# Mutating a minibinder against secondary thiamine-phosphate synthase

The target is secondary thiamine-phosphate synthase from Gammaproteobacteria: MHSASTVLSLQTRGGQLVEFTTELERWVAQQPITEGLCSVWLRHTSAGLIVCENADPDVQRDLRRYLWDLVPDGDTRFVHTAEGPDDMPAHVRSVLTGCQLSIPIIAGQLQLGTWQGVFVWEFRAQSHRRTLAVSLLGV

The starting binder, and first parent, is: SLDDYLDWLKSADFEIPNSIIFIFANGPDDPPLTEEAIAEFLAEVREAIEEAGGDPADVDLVFSANGEIYDLEFLQ

The predicted pose of the binder on its target:
Amino acid sequence: MHSASTVLSLQTRGGQLVEFTTELERWVAQQPITEGLCSVWLRHTSAGLIVCENADPDVQRDLRRYLWDLVPDGDTRFVHTAEGPDDMPAHVRSVLTGCQLSIPIIAGQLQLGTWQGVFVWEFRAQSHRRTLAVSLLGV
Amino acid sequence: SLDDYLDWLKSADFEIPNSIIFIFANGPDDPPLTEEAIAEFLAEVREAIEEAGGDPADVDLVFSANGEIYDLEFLQ
Repeated sequence: MHSASTVLSLQTRGGQLVEFTTELERWVAQQPITEGLCSVWLRHTSAGLIVCENADPDVQRDLRRYLWDLVPDGDTRFVHTAEGPDDMPAHVRSVLTGCQLSIPIIAGQLQLGTWQGVFVWEFRAQSHRRTLAVSLLGV
Repeated sequence: SLDDYLDWLKSADFEIPNSIIFIFANGPDDPPLTEEAIAEFLAEVREAIEEAGGDPADVDLVFSANGEIYDLEFLQ
């Protein structure tokens, strides 16, 4: 049984989807694990971690518009307002999208489909630095 | 910000990872990243590793910008 870990540090802009598929695949390929699990954890409550199609930028544009319409900044239903109009909406978006991925490793490769990319999604309006913890466990 | 990340690395209870992958995805309005800017950033990361009690030579540092990967583990 082997384990390996790394940290990814991503610079984001407001609303951005930042893909890290290539970086993750490269790192996994360097590890002595052929069968197992890749766990990815987003260490934030105001950003999201998703698998999304990575071939057509219109997909990302549509997803952003849809999610911000569903959970708009400045929604008056929120009582927590001390940190600005986009803070609670970002937390809601984070709850809806989640903070973890579990990706199988088979024959030394992440089992992402051809069009599946992995992304950090910035839910705040300003730029942030977002941190992912990655852990592999397997044989 | 980078400062927030470096502060976290310097915390007394934080275990330094064996590798860190920095990912920048510049848009059309962002200034281009120069080799000098990348080197300066990684020098700050190495200093933070030392302040946290680690040895920068034992940490793999990888920098990626717009899908281009830079292996900078021996930059001075």

All structures and effects on binding described here are computed, and none has been tested by experiment.

## Proline 17 to arginine

Problem: Binder Pro17, in a loop, rests against target Val7. Should we worry about mutating it to arginine?

Solution: Yes, binding is predicted to worsen greatly. The mutant has no reliable placement on the target. A flexible, charged chain probably substitutes poorly for a rigid, nonpolar ring beside valine.

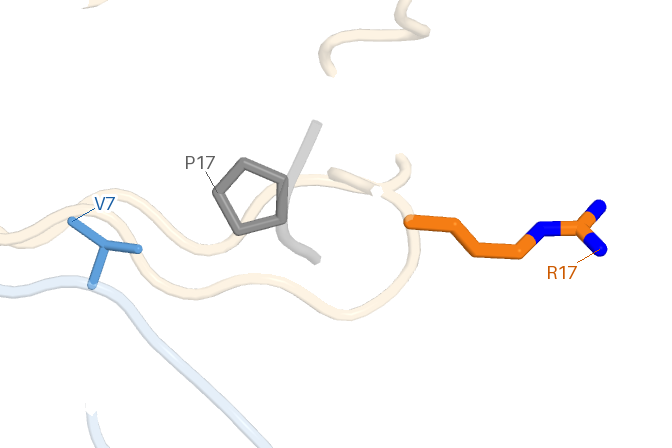
Proline 17 to arginine, overlaid on the parent's pose near target Val7, with the old side chain gray, the new one orange and target residues blue. Only one of the repeated predictions is pictured each time, with dashes for its possible hydrogen bonds; some don't hold up in repeat predictions, and the text doesn't count them.

## Alanine 25 to arginine

Problem: The backbone of binder Ala25, in a loop, hydrogen-bonds to target Arg13 and Gln16. Which binds more tightly, the arginine mutant or the parent?

Solution: The mutant, by a wide predicted margin, and it becomes the parent. Arg25 keeps the bond to target Arg13, loses that to Gln16, and adds a hydrogen bond to the Glu19 backbone and a salt bridge with Glu23. Its length and positive charge likely engage partners that alanine cannot reach.

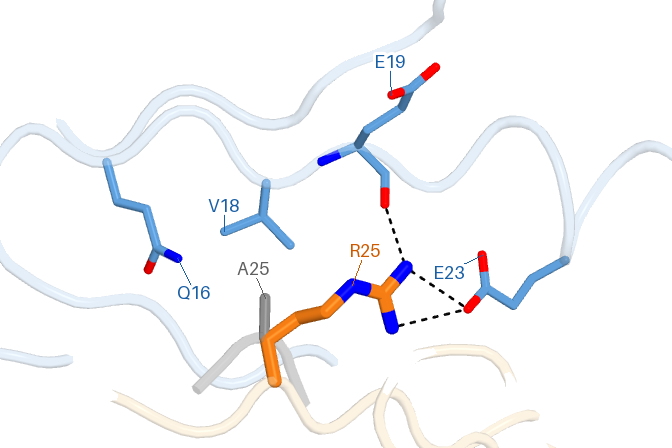
Alanine 25 to arginine, with target Gln16, Val18, Glu19 and Glu23.

## Isoleucine 23 to arginine

Problem: Ile23, in the binder's first strand, touches target Leu8, Leu10 and Glu23 and pairs its backbone with Ser9 and Gln11. Does an arginine mutant bind less well?

Solution: Yes, far less well in the prediction, which finds no convincing bound arrangement. The target's leucines probably offer a charged group nothing to replace the water it must shed.

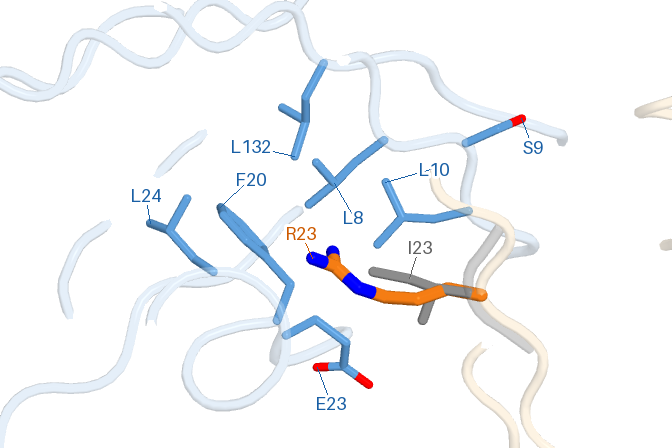
Isoleucine 23 to arginine, overlaid on the parent's pose near target Leu8, Leu10 and Phe20.

## Asparagine 26 to leucine

Problem: Binder Asn26, in a loop, only grazes target Arg13. Would leucine be a step backward?

Solution: Yes, predicted binding worsens. Leu26 makes no lasting contact with the target. Losing so faint a touch explains little, though asparagine may help shape the loop.

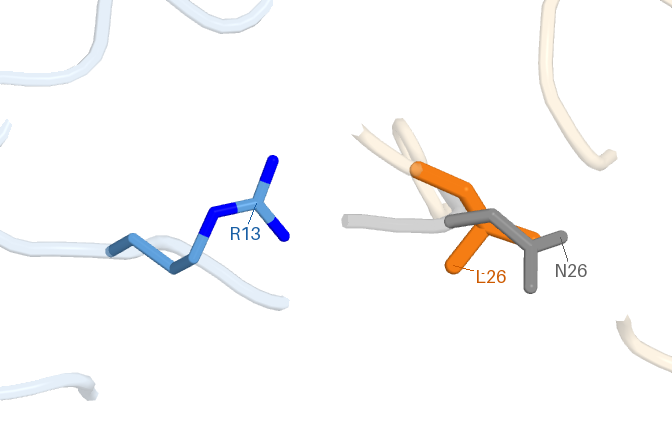
Asparagine 26 to leucine, with target Arg13.

## Serine 19 to glycine

Problem: Ser19, in the binder's first strand, touches and hydrogen-bonds to target Thr6 and pairs its backbone with Val7. Does glycine weaken or strengthen the association?

Solution: It is predicted to weaken it sharply. Gly19 makes backbone bonds to target Ser5, Thr6 and Val7, but the side-chain bond is gone. Farther along, binder Ile23 and Arg25 lose backbone bonds to target Gln11 and Arg13, respectively. Removing the hydroxyl and adding flexibility may let the strand shift.

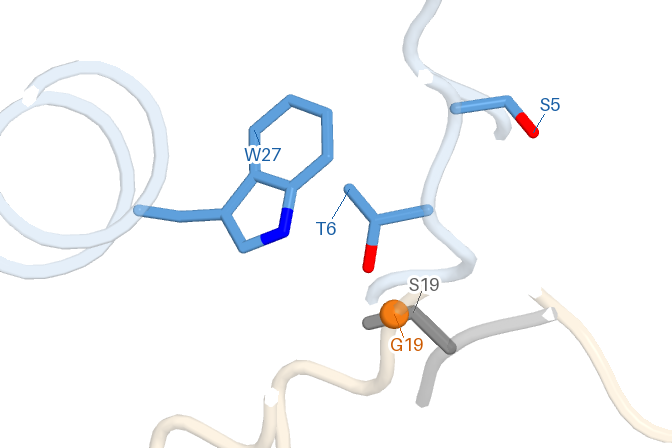
Serine 19 to glycine, with target Ser5, Thr6 and Trp27.

## Isoleucine 23 to alanine

Problem: Binder Ile23 lies against target Leu8, Leu10 and Glu23. Is alanine predicted to strengthen or weaken binding?

Solution: It is predicted to weaken it greatly. Ala23 still touches target Glu23 and pairs with Ser9, but loses both leucines and the backbone bond to Gln11. Being nonpolar is apparently insufficient without the bulk to fill this site.

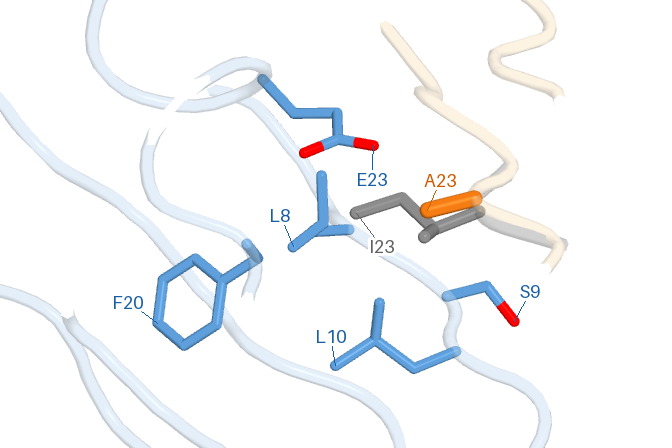
Isoleucine 23 to alanine, with target Leu8, Leu10, Phe20 and Glu23.

## Serine 19 to alanine

Problem: The hydroxyl of binder Ser19 bonds to target Thr6. Is a mutation to alanine cause for concern?

Solution: Yes, binding is expected to be much worse. Ala19 keeps the backbone bonds to target Thr6 and Val7 but loses the side-chain bond and packing with Thr6. Since alanine lacks glycine's flexibility, this suggests that the hydroxyl itself matters.

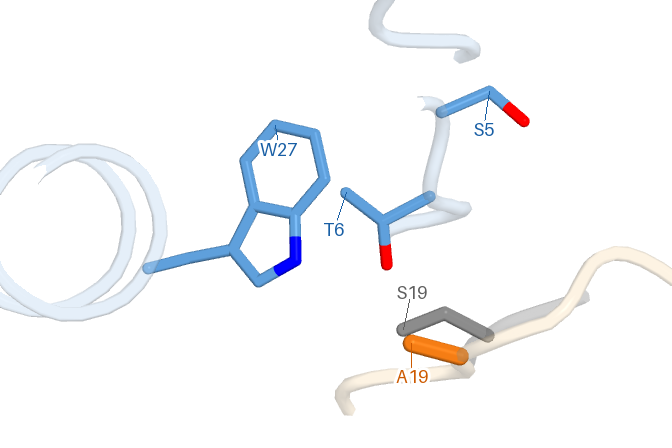
Serine 19 to alanine, with target Ser5, Thr6 and Trp27.

## Isoleucine 21 to threonine

Problem: Ile21, in the binder's first strand, pairs with target Val7 and Ser9 and nestles against Leu8 and Trp27. Which holds on more tightly, the threonine mutant or the parent?

Solution: The parent is predicted to. Thr21 preserves the backbone pairing and the contact with target Leu8, but loses Trp27. Threonine branches as isoleucine does, which suits a strand, yet seems too short and polar for this patch.

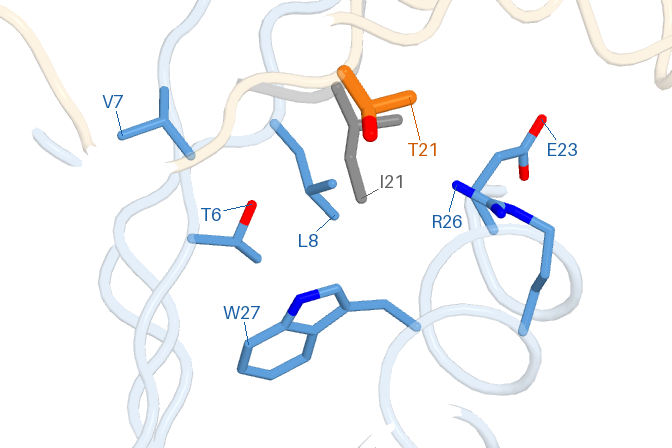
Isoleucine 21 to threonine, with target Val7, Leu8 and Trp27.

## Serine 64 to tyrosine

Problem: Ser64, in the binder's second strand, touches and hydrogen-bonds to target Glu23. Does a tyrosine mutant bind less well than the parent?

Solution: Yes, less well in the model. Tyr64 leans on target Glu23 and bonds to Arg26 instead, while binder Ile23 loses its contact with target Leu8 and its backbone bond to Gln11. The large ring may nudge the first strand out of place.

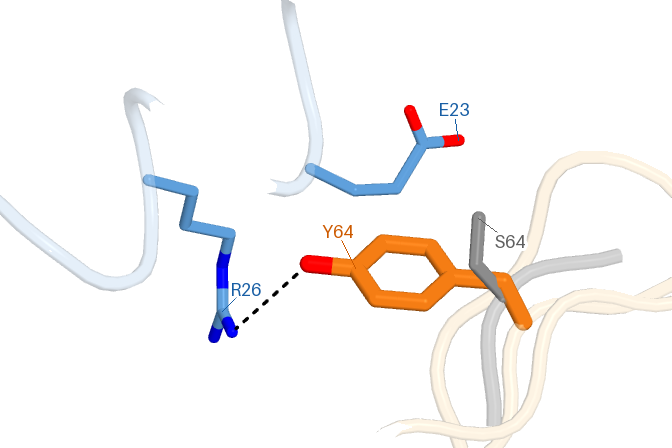
Serine 64 to tyrosine, with target Glu23 and Arg26.

## Serine 64 to histidine

Problem: Binder Ser64 has target Glu23 as its hydrogen-bond partner. Would histidine set the design back?

Solution: No, predicted binding more or less stands still, and the parent is kept. His64 touches target Glu23 without the hydrogen bond, so that bond appears dispensable if the replacement fits.

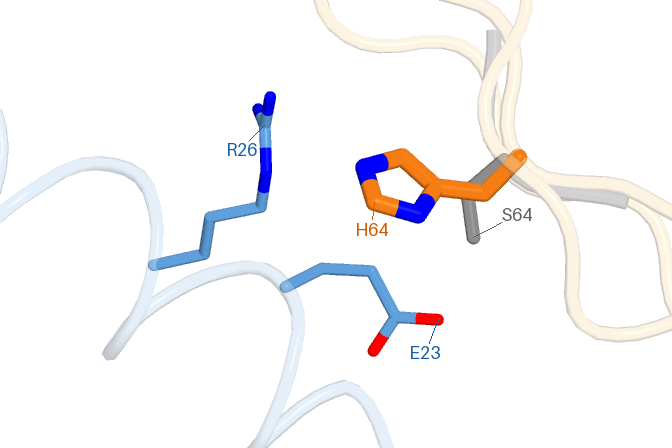
Serine 64 to histidine, with target Glu23 and Arg26.

## Proline 31 to alanine

Problem: Binder Pro31 sits in a loop with no persistent target contact. Does alanine weaken or strengthen the association?

Solution: It is predicted to strengthen it, and this mutant, which also carries Arg25, becomes the parent. Ala31 has no persistent contact either. Elsewhere, binder Asp4 gains hydrogen bonds to target Gln11 and Ser127 and touches His128, while binder Ser1, Trp8 and Pro17 each lose a contact. The benefit seems indirect, perhaps because a freer loop lets the first helix settle differently.

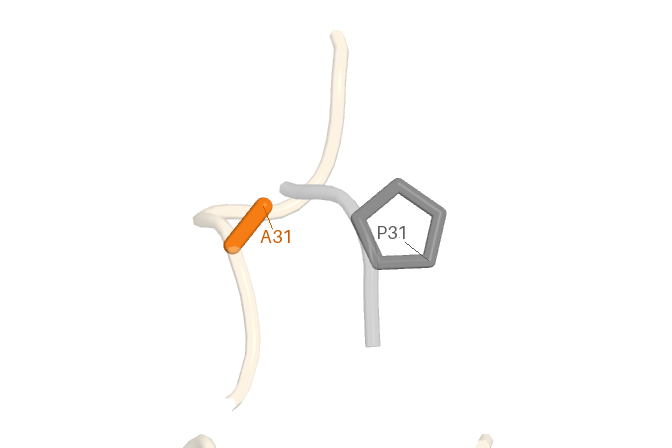
Proline 31 to alanine, with no target residue close enough to draw.

## Serine 19 to glycine, alongside Ala31

Problem: In the new parent, Ser19 still bonds to target Thr6 and Val7. Is glycine expected to strengthen or weaken binding here?

Solution: It is again expected to weaken it greatly. Gly19 adds backbone bonds to target Ser5 and Thr6, but binder Asp4 lets go of target Gln11 and Ser127. Extra backbone bonds apparently cannot make up for the missing hydroxyl.

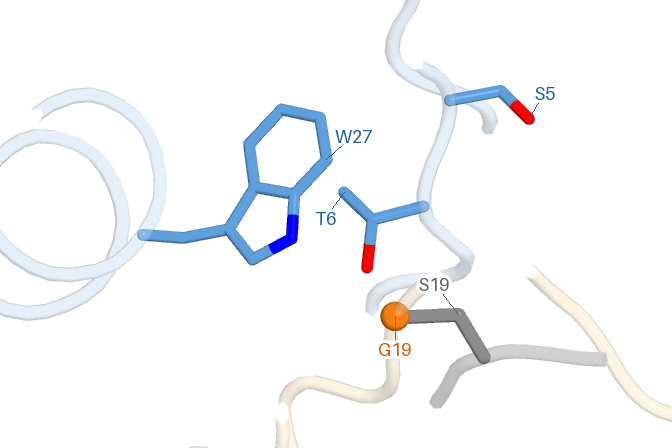
Serine 19 to glycine, with target Ser5, Thr6 and Trp27.

## Isoleucine 16 to alanine

Problem: Binder Ile16, in a loop, has no regular partner on the target. Should a mutation to alanine worry us?

Solution: Yes, binding is predicted to worsen. Ala16 also lacks a partner, so direct contacts do not explain the result. Binder Asp4 loses its bond to target Ser127, and binder Ile20 its contact with target Ser9, so Ile16 may support the binder's own fold.

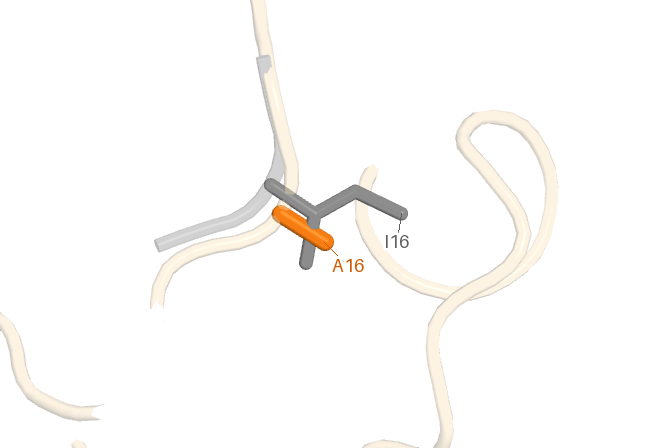
Isoleucine 16 to alanine, with no target residue close enough to draw.

## Asparagine 26 to leucine, alongside Ala31

Problem: Binder Asn26 still just brushes target Arg13. Which binds more tightly, the leucine mutant or the current parent?

Solution: The parent, by a large computed margin. Leu26 finds no stable contact, and binder Asp4 loses its bonds to target Gln11 and Ser127. Local contacts leave the drop unexplained, but a change in the loop may carry over to the first helix.

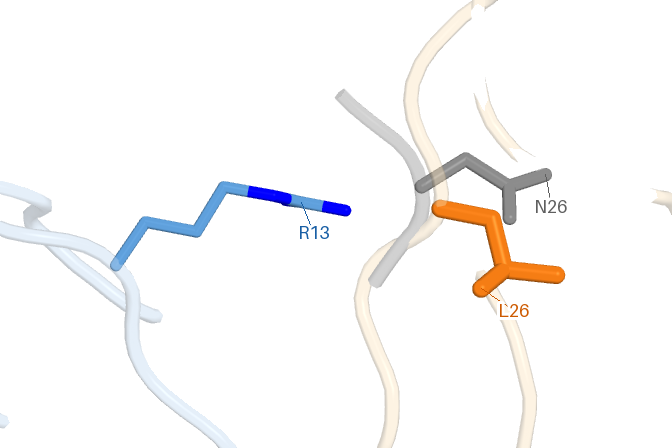
Asparagine 26 to leucine, with target Arg13.

## Isoleucine 21 to asparagine

Problem: Binder Ile21 now sits against target Leu8, Glu23 and Trp27. Does an asparagine mutant bind less well?

Solution: Yes, predicted binding is far weaker. Asn21 keeps the backbone pairing, touches target Leu8 and gains a hydrogen bond to Thr6, but loses Glu23 and Trp27. As with threonine, a polar group seems a poor exchange for nonpolar bulk that reaches the tryptophan.

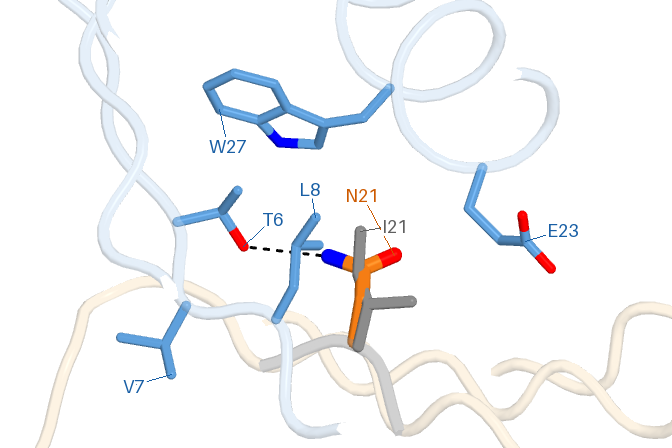
Isoleucine 21 to asparagine, with target Thr6, Leu8, Glu23 and Trp27.

## Isoleucine 23 to lysine

Problem: In this parent, Ile23 contacts target Leu8, Leu10, Phe20 and Glu23. Would lysine be a step backward?

Solution: Yes, a large one for predicted binding, with no dependable model of the complex. Although target Glu23 offers an opposite charge, the leucines and phenylalanine likely make the site too hydrophobic for lysine, as for arginine.

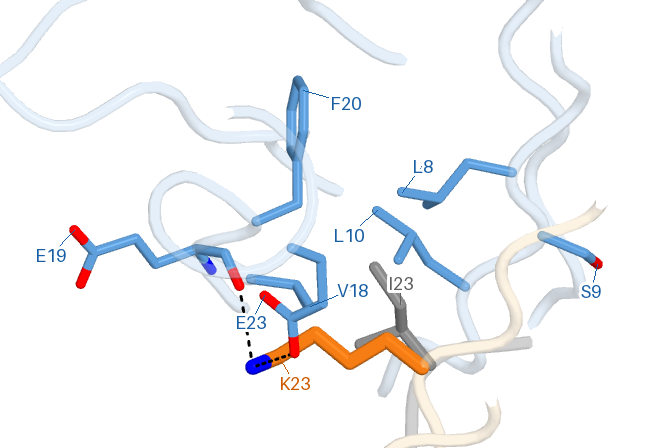
Isoleucine 23 to lysine, overlaid on the parent's pose near target Leu8, Leu10, Phe20 and Glu23.

## Serine 64 to arginine

Problem: Binder Ser64 still bonds to target Glu23. Does arginine loosen or tighten the association?

Solution: It is predicted to loosen it severely, leaving the binder's position uncertain. Arginine may be too long here, and its charge could be repelled by target Arg26 or by binder Arg25, which already pairs with that glutamate.

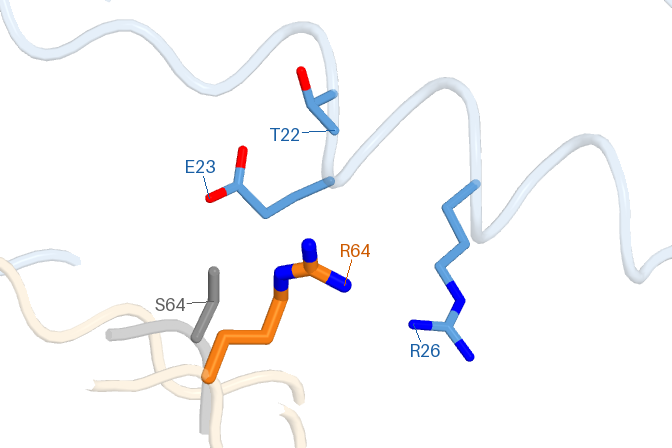
Serine 64 to arginine, overlaid on the parent's pose near target Thr22, Glu23 and Arg26.

## Serine 19 to glutamate

Problem: The side chain of binder Ser19 touches and bonds to target Thr6. Is glutamate predicted to strengthen or weaken binding?

Solution: It is predicted to weaken it greatly, and no trustworthy complex emerges. Glutamate can accept hydrogen bonds, but is probably too large or too costly to bury in place of a small, neutral hydroxyl.

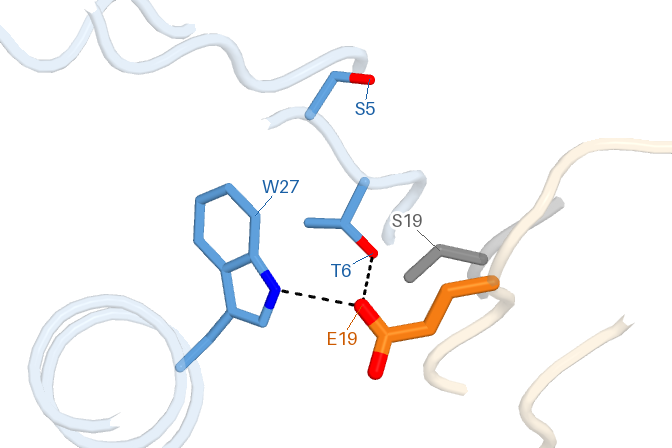
Serine 19 to glutamate, overlaid on the parent's pose near target Ser5, Thr6 and Trp27.

## Phenylalanine 24 to glutamate

Problem: Binder Phe24, in the loop after the first strand, rests on target Gln11. Should we worry about putting glutamate there?

Solution: No, it seems to leave predicted binding alone, and the parent stays. Glu24 hardly meets target Gln11, and binder Asp4 loses contacts while binder Trp8 and Pro17 gain some. The ring may contribute little, or these shifts may offset its loss.

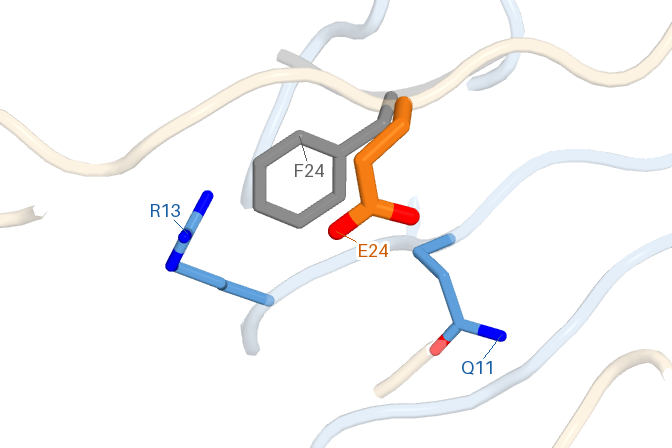
Phenylalanine 24 to glutamate, with target Gln11 and Arg13.

## What this target wants from a binder

The best design combines alanine 25 to arginine with proline 31 to alanine. Its interface is modelled with confidence, and it is predicted to bind far better than the starting binder.

Its sequence is: SLDDYLDWLKSADFEIPNSIIFIFRNGPDDAPLTEEAIAEFLAEVREAIEEAGGDPADVDLVFSANGEIYDLEFLQ

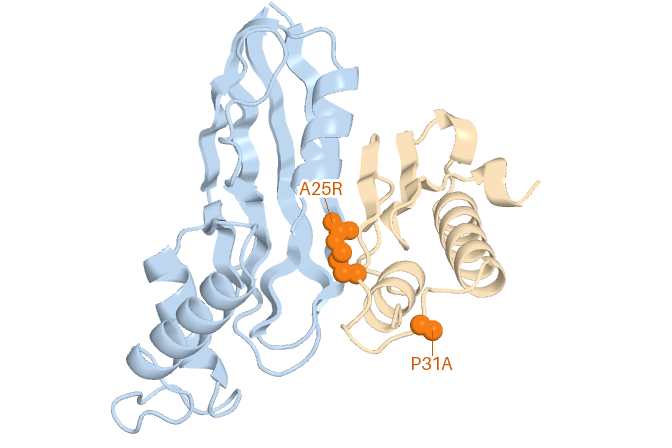
The final complex, with the target pale blue, the binder pale orange and the mutated side chains, Arg25 and Ala31, as orange spheres.

The predictions favor a binder strand that pairs its backbone with target Val7, Ser9 and Gln11. Along it, they favor a small hydroxyl at position 19 for target Thr6, and bulky nonpolar side chains at 21, for target Leu8 and Trp27, and at 23, for target Leu8, Leu10 and Phe20. Just beyond, they reward arginine at 25, reaching target Glu23 and the Glu19 backbone. Binder Asp4, Tyr5 and Trp8 add contacts around target Gln11 and Arg129, though no mutant tests them directly.

Binder position 64 accepts serine or histidine, and 24 phenylalanine or glutamate. Loop residues with little or no target contact also count, with Ile16, Asn26 and Ala31 preferred. The predictions argue against removing the hydroxyl at 19, placing polar residues at 21, shrinking or charging 23, and putting arginine at 17 or tyrosine or arginine at 64.